Q: The target is the microcin J25-processing protein McjB C-terminal domain-containing protein from Nitrospira, possibly just one domain of it.

Target sequence: MSGLVSKYVTIAQAGATILRVRWLSRRRKLPQVLAILSRAATVTVGSRTRIDDAVYYTDRWLELFPFQARGNCFPRTLALYSIARRAGYPVQFHCGVRRRGSGLDGHAWLTLNGSAFYEMNEDWKSFTVTFSYTV

Starting antibody Fv, with VH and VL each numbered sequentially: VH: QITLKESGPTLVKPTQTLTLTCTVSGFSRKYPKDNWIRQPPGKALEWLGVIYQSGQKEYNAAFMSRLTITKDNSKNQVVLTMNNMDPVDTATYYCARSYLTGGSNGFIYWGQGTLVTVSS VL: DIQMTQSPSSLSASVGDRVTITCKASQDIDGALAWYQQKPGKAPKLLIYDADIRHTGVPDRFSGSGYGTDFTFTISSLQPEDIATYFCQQADETPFTFGQGTKLEIK

A: All structures and binding outcomes discussed here are computed predictions, not measurements.

Q: What does G102I do in CDR-H3 of VH?

A: Predicted binding is weaker, so the starting sequence remains the working design. VH Gly102 only grazes target Lys7, Asp53 and Tyr56. A bulky, branched isoleucine may fit poorly at this point in the loop, but the mutant has no reliable modelled placement to confirm that.

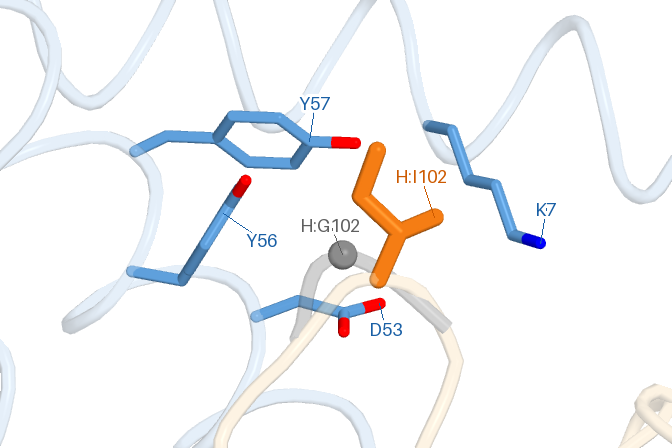
VH G102I near target Lys7, Asp53, Tyr56 and Tyr57, with the old side chain gray, the new one orange and target residues blue. These views use one predicted model apiece and draw its polar contacts as dashes; the description keeps to bonds found in a majority of the models.

Q: And VH Q56Y, in CDR-H2?

A: Predicted affinity falls, and the glutamine stays. VH Gln56 rests against target Ala116 and Phe117 and hydrogen-bonds to the backbone of target Tyr118. A slim, flexible amide suits exposed backbone, and a rigid aromatic ring may be unable to take its place. That is an inference, since the mutant's contacts are uncertain.

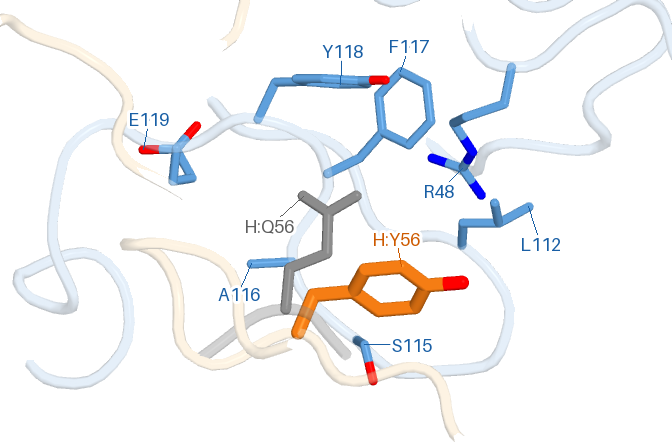
VH Q56Y beside target Arg48, Leu112 and the stretch from Ser115 to Glu119.

Q: What about the pair VH Q53F+Q56Y in that loop?

A: This mutant is also predicted to bind more weakly than the working design, and neither replacement is kept. VH Gln53 makes only glancing contact with target Met120 and Glu122, and the new rings cannot be placed with confidence. Losing VH Gln56 could be enough to explain the result, so the effect of phenylalanine alone is unknown.

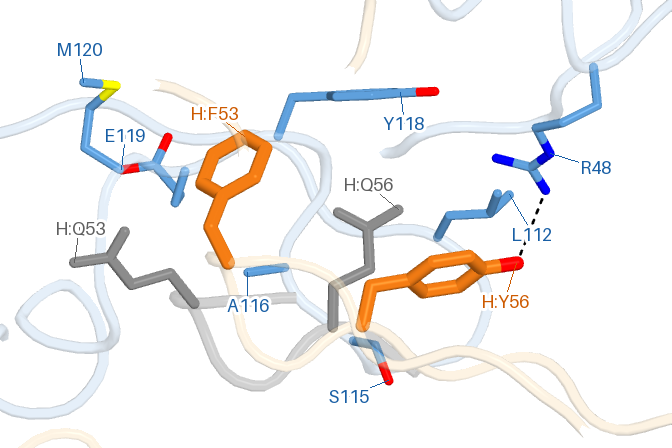
VH Q53F+Q56Y with target residues including Arg48, Ala116, Tyr118 and Met120.

Q: How does VH L100A, in CDR-H3, fare?

A: It lowers predicted affinity and is set aside. VH Leu100 nestles against target Asp52, Val55 and Tyr118, where the valine and the aromatic ring offer nonpolar surface. Alanine's methyl group is probably too short to cover that patch, although there is no dependable model of the mutant complex.

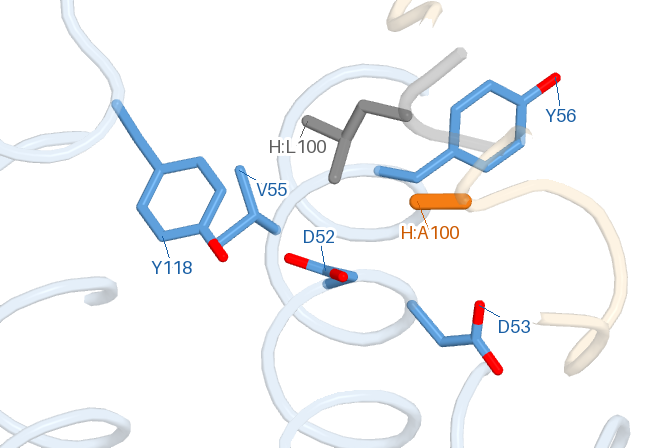
VH L100A facing target Asp52, Asp53, Val55, Tyr56 and Tyr118.

Q: What happens with VH Q56K+T101N, spanning CDR-H2 and CDR-H3?

A: Predicted binding weakens, leaving the working design unchanged. Lysine substitutes a positive charge for the amide of VH Gln56, which lies along the target's backbone. Asparagine replaces VH Thr101, which skims target Asp52, Asp53 and Tyr56. How the mutant sits is unresolved, and either replacement, or both, could be responsible.

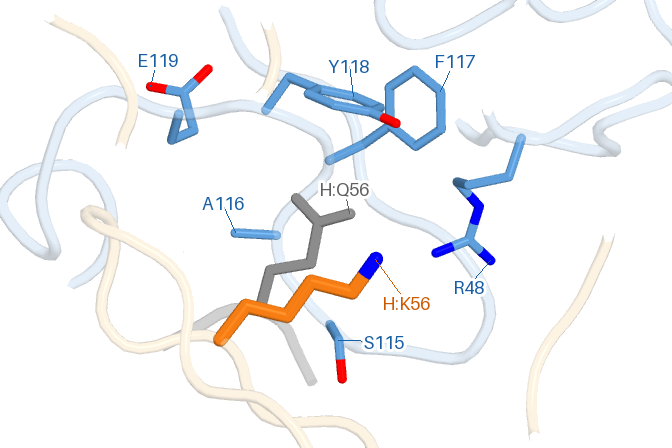
VH Q56K with target Arg48 and the segment from Ser115 to Glu119.

Q: And VH T101S by itself?

A: Predicted affinity rises, and this becomes the working design. Where threonine only brushes the target, VH Ser101 settles against target Tyr56. Elsewhere, VL Tyr67 in the framework loses its contact with target Ser2. Serine keeps the hydroxyl but drops the branching methyl group, which may let the loop lie more comfortably along the target helix.

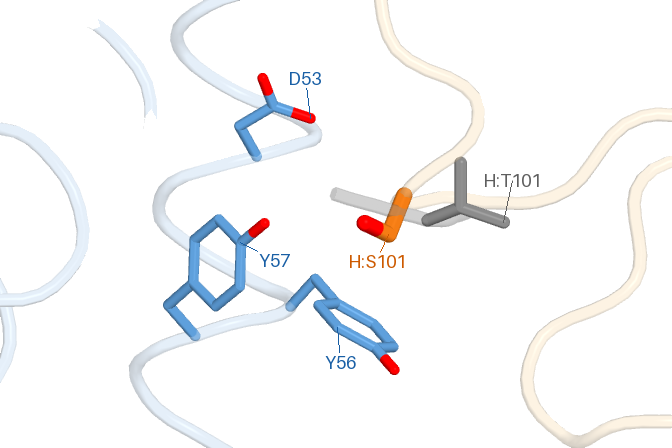
VH T101S next to target Asp53, Tyr56 and Tyr57.

Q: What comes of VH G55H, in CDR-H2?

A: Predicted binding is about the same, so the glycine stays. VH Gly55 scarcely reaches target Glu122, whereas histidine leans on it and forms a hydrogen bond. An added polar contact need not pay, perhaps because both partners give up interactions with water to make it.

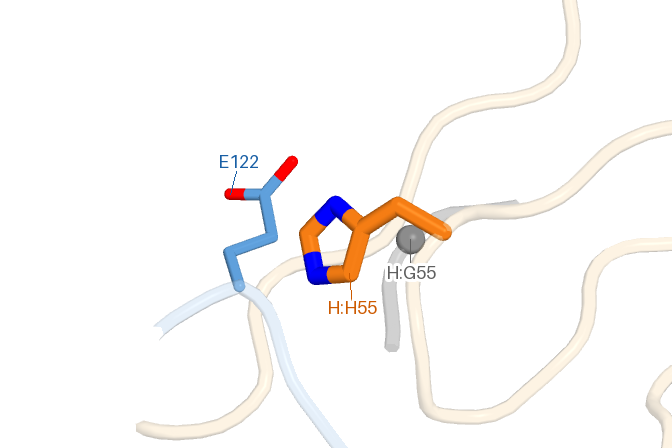
VH G55H and target Glu122.

Q: Turning to VL, what does A32S do in CDR-L1?

A: It leaves predicted affinity essentially unchanged and is not carried forward. VL Ala32 grazes target Thr49, and serine makes similarly faint contact with target Ser47 and Thr49. Both side chains seem too short to engage this surface.

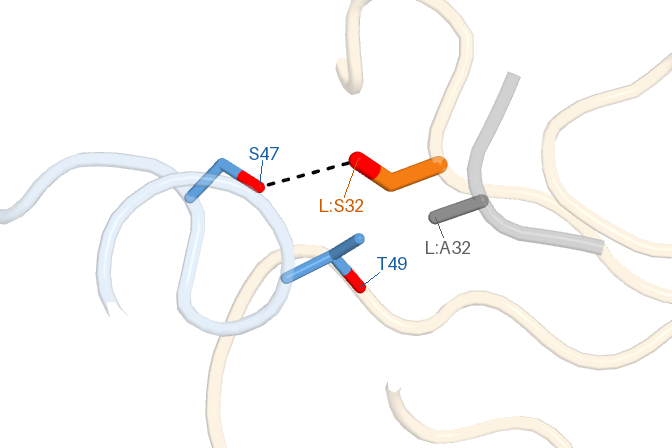
VL A32S near target Ser47 and Thr49.

Q: And VL A32Y at the same position?

A: Predicted binding is stronger, and the tyrosine joins the working design. VL Tyr32 lies against target Thr49 and Arg50, where alanine hardly reaches the threonine. An aromatic ring offers a broad face to arginine's long side chain. Since serine makes no difference, the gain probably comes from the ring's reach and surface more than from simply having a hydroxyl.

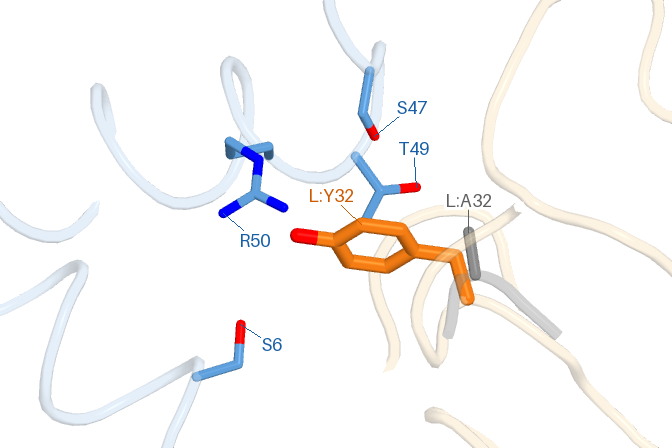
VL A32Y with target Ser6, Ser47, Thr49 and Arg50.

Q: Back in CDR-H3, what about VH S101G?

A: Predicted affinity holds steady, and serine is retained. Its close contact with target Tyr56 gives way to light touches on target Asp52, Asp53 and Tyr56, while VL Tyr67 picks up target Met1. With glycine doing as well as serine, the advantage over threonine may lie mainly in being small and unbranched.

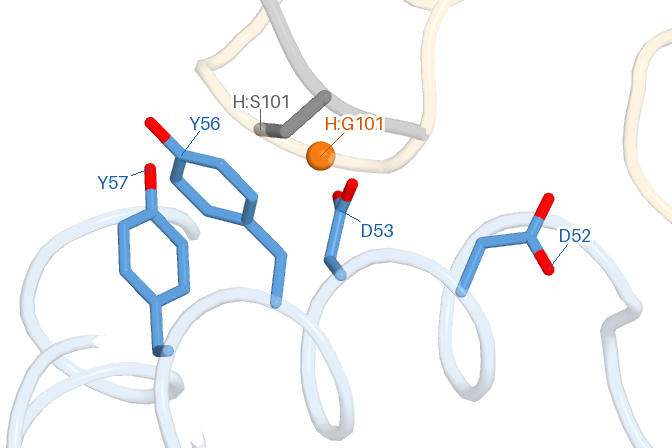
VH S101G alongside target Asp52, Asp53, Tyr56 and Tyr57.

Q: What is the effect of VH E58D, in CDR-H2?

A: There is no real change in predicted binding, so glutamate remains. Both acids form a salt bridge with target Arg48. Aspartate is shorter by a methylene group, but the flexible arginine can presumably make up the distance.

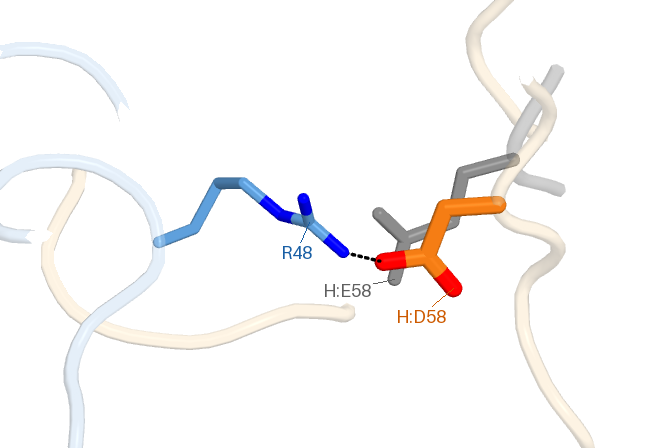
VH E58D opposite target Arg48.

Q: How does VH L100Y compare?

A: It comes out level in predicted affinity, and the working design keeps leucine. In this background, either residue rests on target Asp52 and Tyr118. Taken with the alanine mutant, this suggests that the position needs enough bulk to cover the patch, whether aliphatic or aromatic.

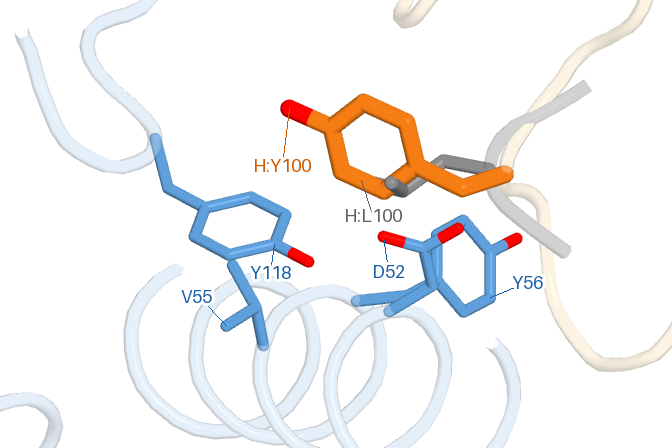
VH L100Y with target Asp52, Val55, Tyr56 and Tyr118.

Q: What does VL T94Y do in CDR-L3?

A: Predicted affinity rises, and the replacement is kept. VL Thr94 has no consistent contact with the target, but tyrosine reaches target Arg48, plausibly another favorable pairing of a ring with an arginine.

Other contacts shift too. VL Tyr32 gains a hydrogen bond to target Asp53, and the backbone of VL Asp92 gains one to target Thr49. VH Tyr31 settles against target Asp59 while losing its hydrogen bond and packing with target Arg60. The benefit may therefore reflect more than the new ring's own contact.

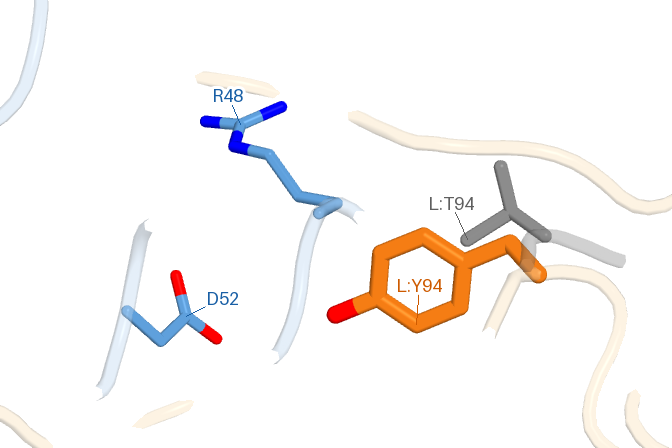
VL T94Y near target Arg48 and Asp52.

Q: And VH G55L+G102P, in CDR-H2 and CDR-H3?

A: Together they give stronger predicted binding, and both enter the working design. VH Gly55 has no persistent contact at this stage, and leucine only brushes target Ser115. VH Pro102 trades glycine's backbone hydrogen bond with target Lys7 for packing against target Tyr56 and Tyr57.

Proline's compact ring suits aromatic faces and restricts the loop's shape, which might explain the contrast with isoleucine in the starting background. Its contacts are the more substantial, but neither replacement appears alone, so the credit belongs to the pair.

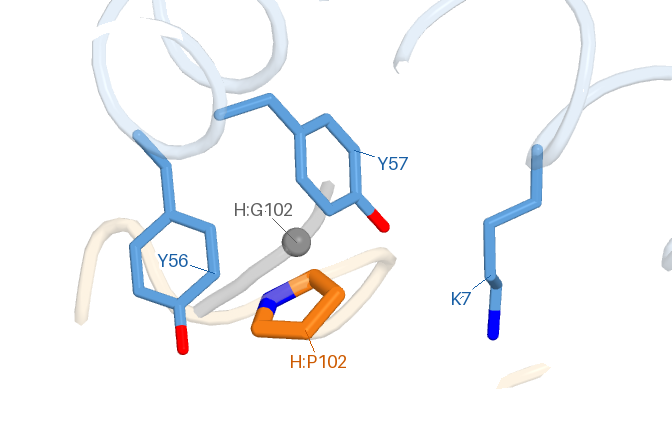
VH G102P beside target Lys7, Tyr56 and Tyr57.

Q: What about VH N105H, in CDR-H3?

A: Predicted binding is weaker, so asparagine stays. VH Asn105 lightly touches target Thr49 and Asp52, while histidine presses against both and against target Asp53, to which it also hydrogen-bonds. VH Gln56 gains a hydrogen bond to the backbone of target Tyr118, VH Ser101 gains contact with target Tyr56, and VL Tyr32 with target Thr49.

In exchange, VH Tyr31 loses its hydrogen bond to target Asp59, VH Tyr52 its packing with target Arg48, and VH Ser54 its hydrogen bond to the backbone of target Ala116. The larger residue may nudge the other loops out of position, though the contacts alone do not explain why the losses prevail.

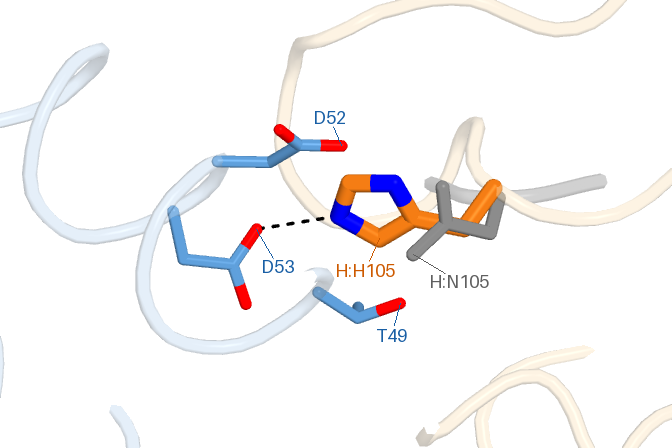
VH N105H with target Thr49, Asp52 and Asp53.

Q: Which design ranks highest overall?

A: The one carrying VH G55L+T101S+G102P and VL A32Y+T94Y. Its predicted binding is far stronger than that of the starting design, and its interface is modelled with confidence.

Final sequence: VH: QITLKESGPTLVKPTQTLTLTCTVSGFSRKYPKDNWIRQPPGKALEWLGVIYQSLQKEYNAAFMSRLTITKDNSKNQVVLTMNNMDPVDTATYYCARSYLSPGSNGFIYWGQGTLVTVSS VL: DIQMTQSPSSLSASVGDRVTITCKASQDIDGYLAWYQQKPGKAPKLLIYDADIRHTGVPDRFSGSGYGTDFTFTISSLQPEDIATYFCQQADEYPFTFGQGTKLEIK

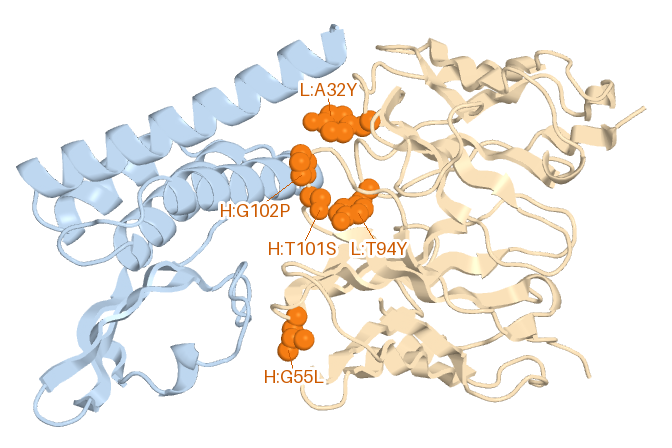
The whole final complex, with the target pale blue, the binder pale orange and side chains that differ from the start as orange spheres.

Q: What does this target want from a binder?

A: The predictions favor giving each of target Arg48 and Arg50 both acidic and aromatic partners. Target Arg48 takes a salt bridge from VH Glu58, where aspartate also serves, and packing from VH Tyr52 and VL Tyr94. Target Arg50 pairs with VL Asp30 and Asp92 and lies against VL Tyr32. Nearby target acids meet complementary groups: Asp52 has VH Lys33 and Tyr52, Asp53 has VL Tyr32, and Asp59 has VH Tyr31. Of these binder positions, only VH 58, VL 32 and VL 94 are varied, so the case for the others rests on modelled contacts.

In CDR-H3, the predictions favor leucine or tyrosine at VH 100 against target Tyr118, and a small, unbranched residue at VH 101. Proline at VH 102, against target Tyr56 and Tyr57, is favored in company with VH Leu55. In CDR-H2, glutamine at VH 56 suits the backbone of the target loop around Ala116.

They argue against alanine at VH 100, isoleucine at VH 102, histidine at VH 105, tyrosine at VH 56 and the pair VH Q56K+T101N. Extra contacts at one position do not guarantee higher predicted affinity, so each replacement is best judged across the whole interface.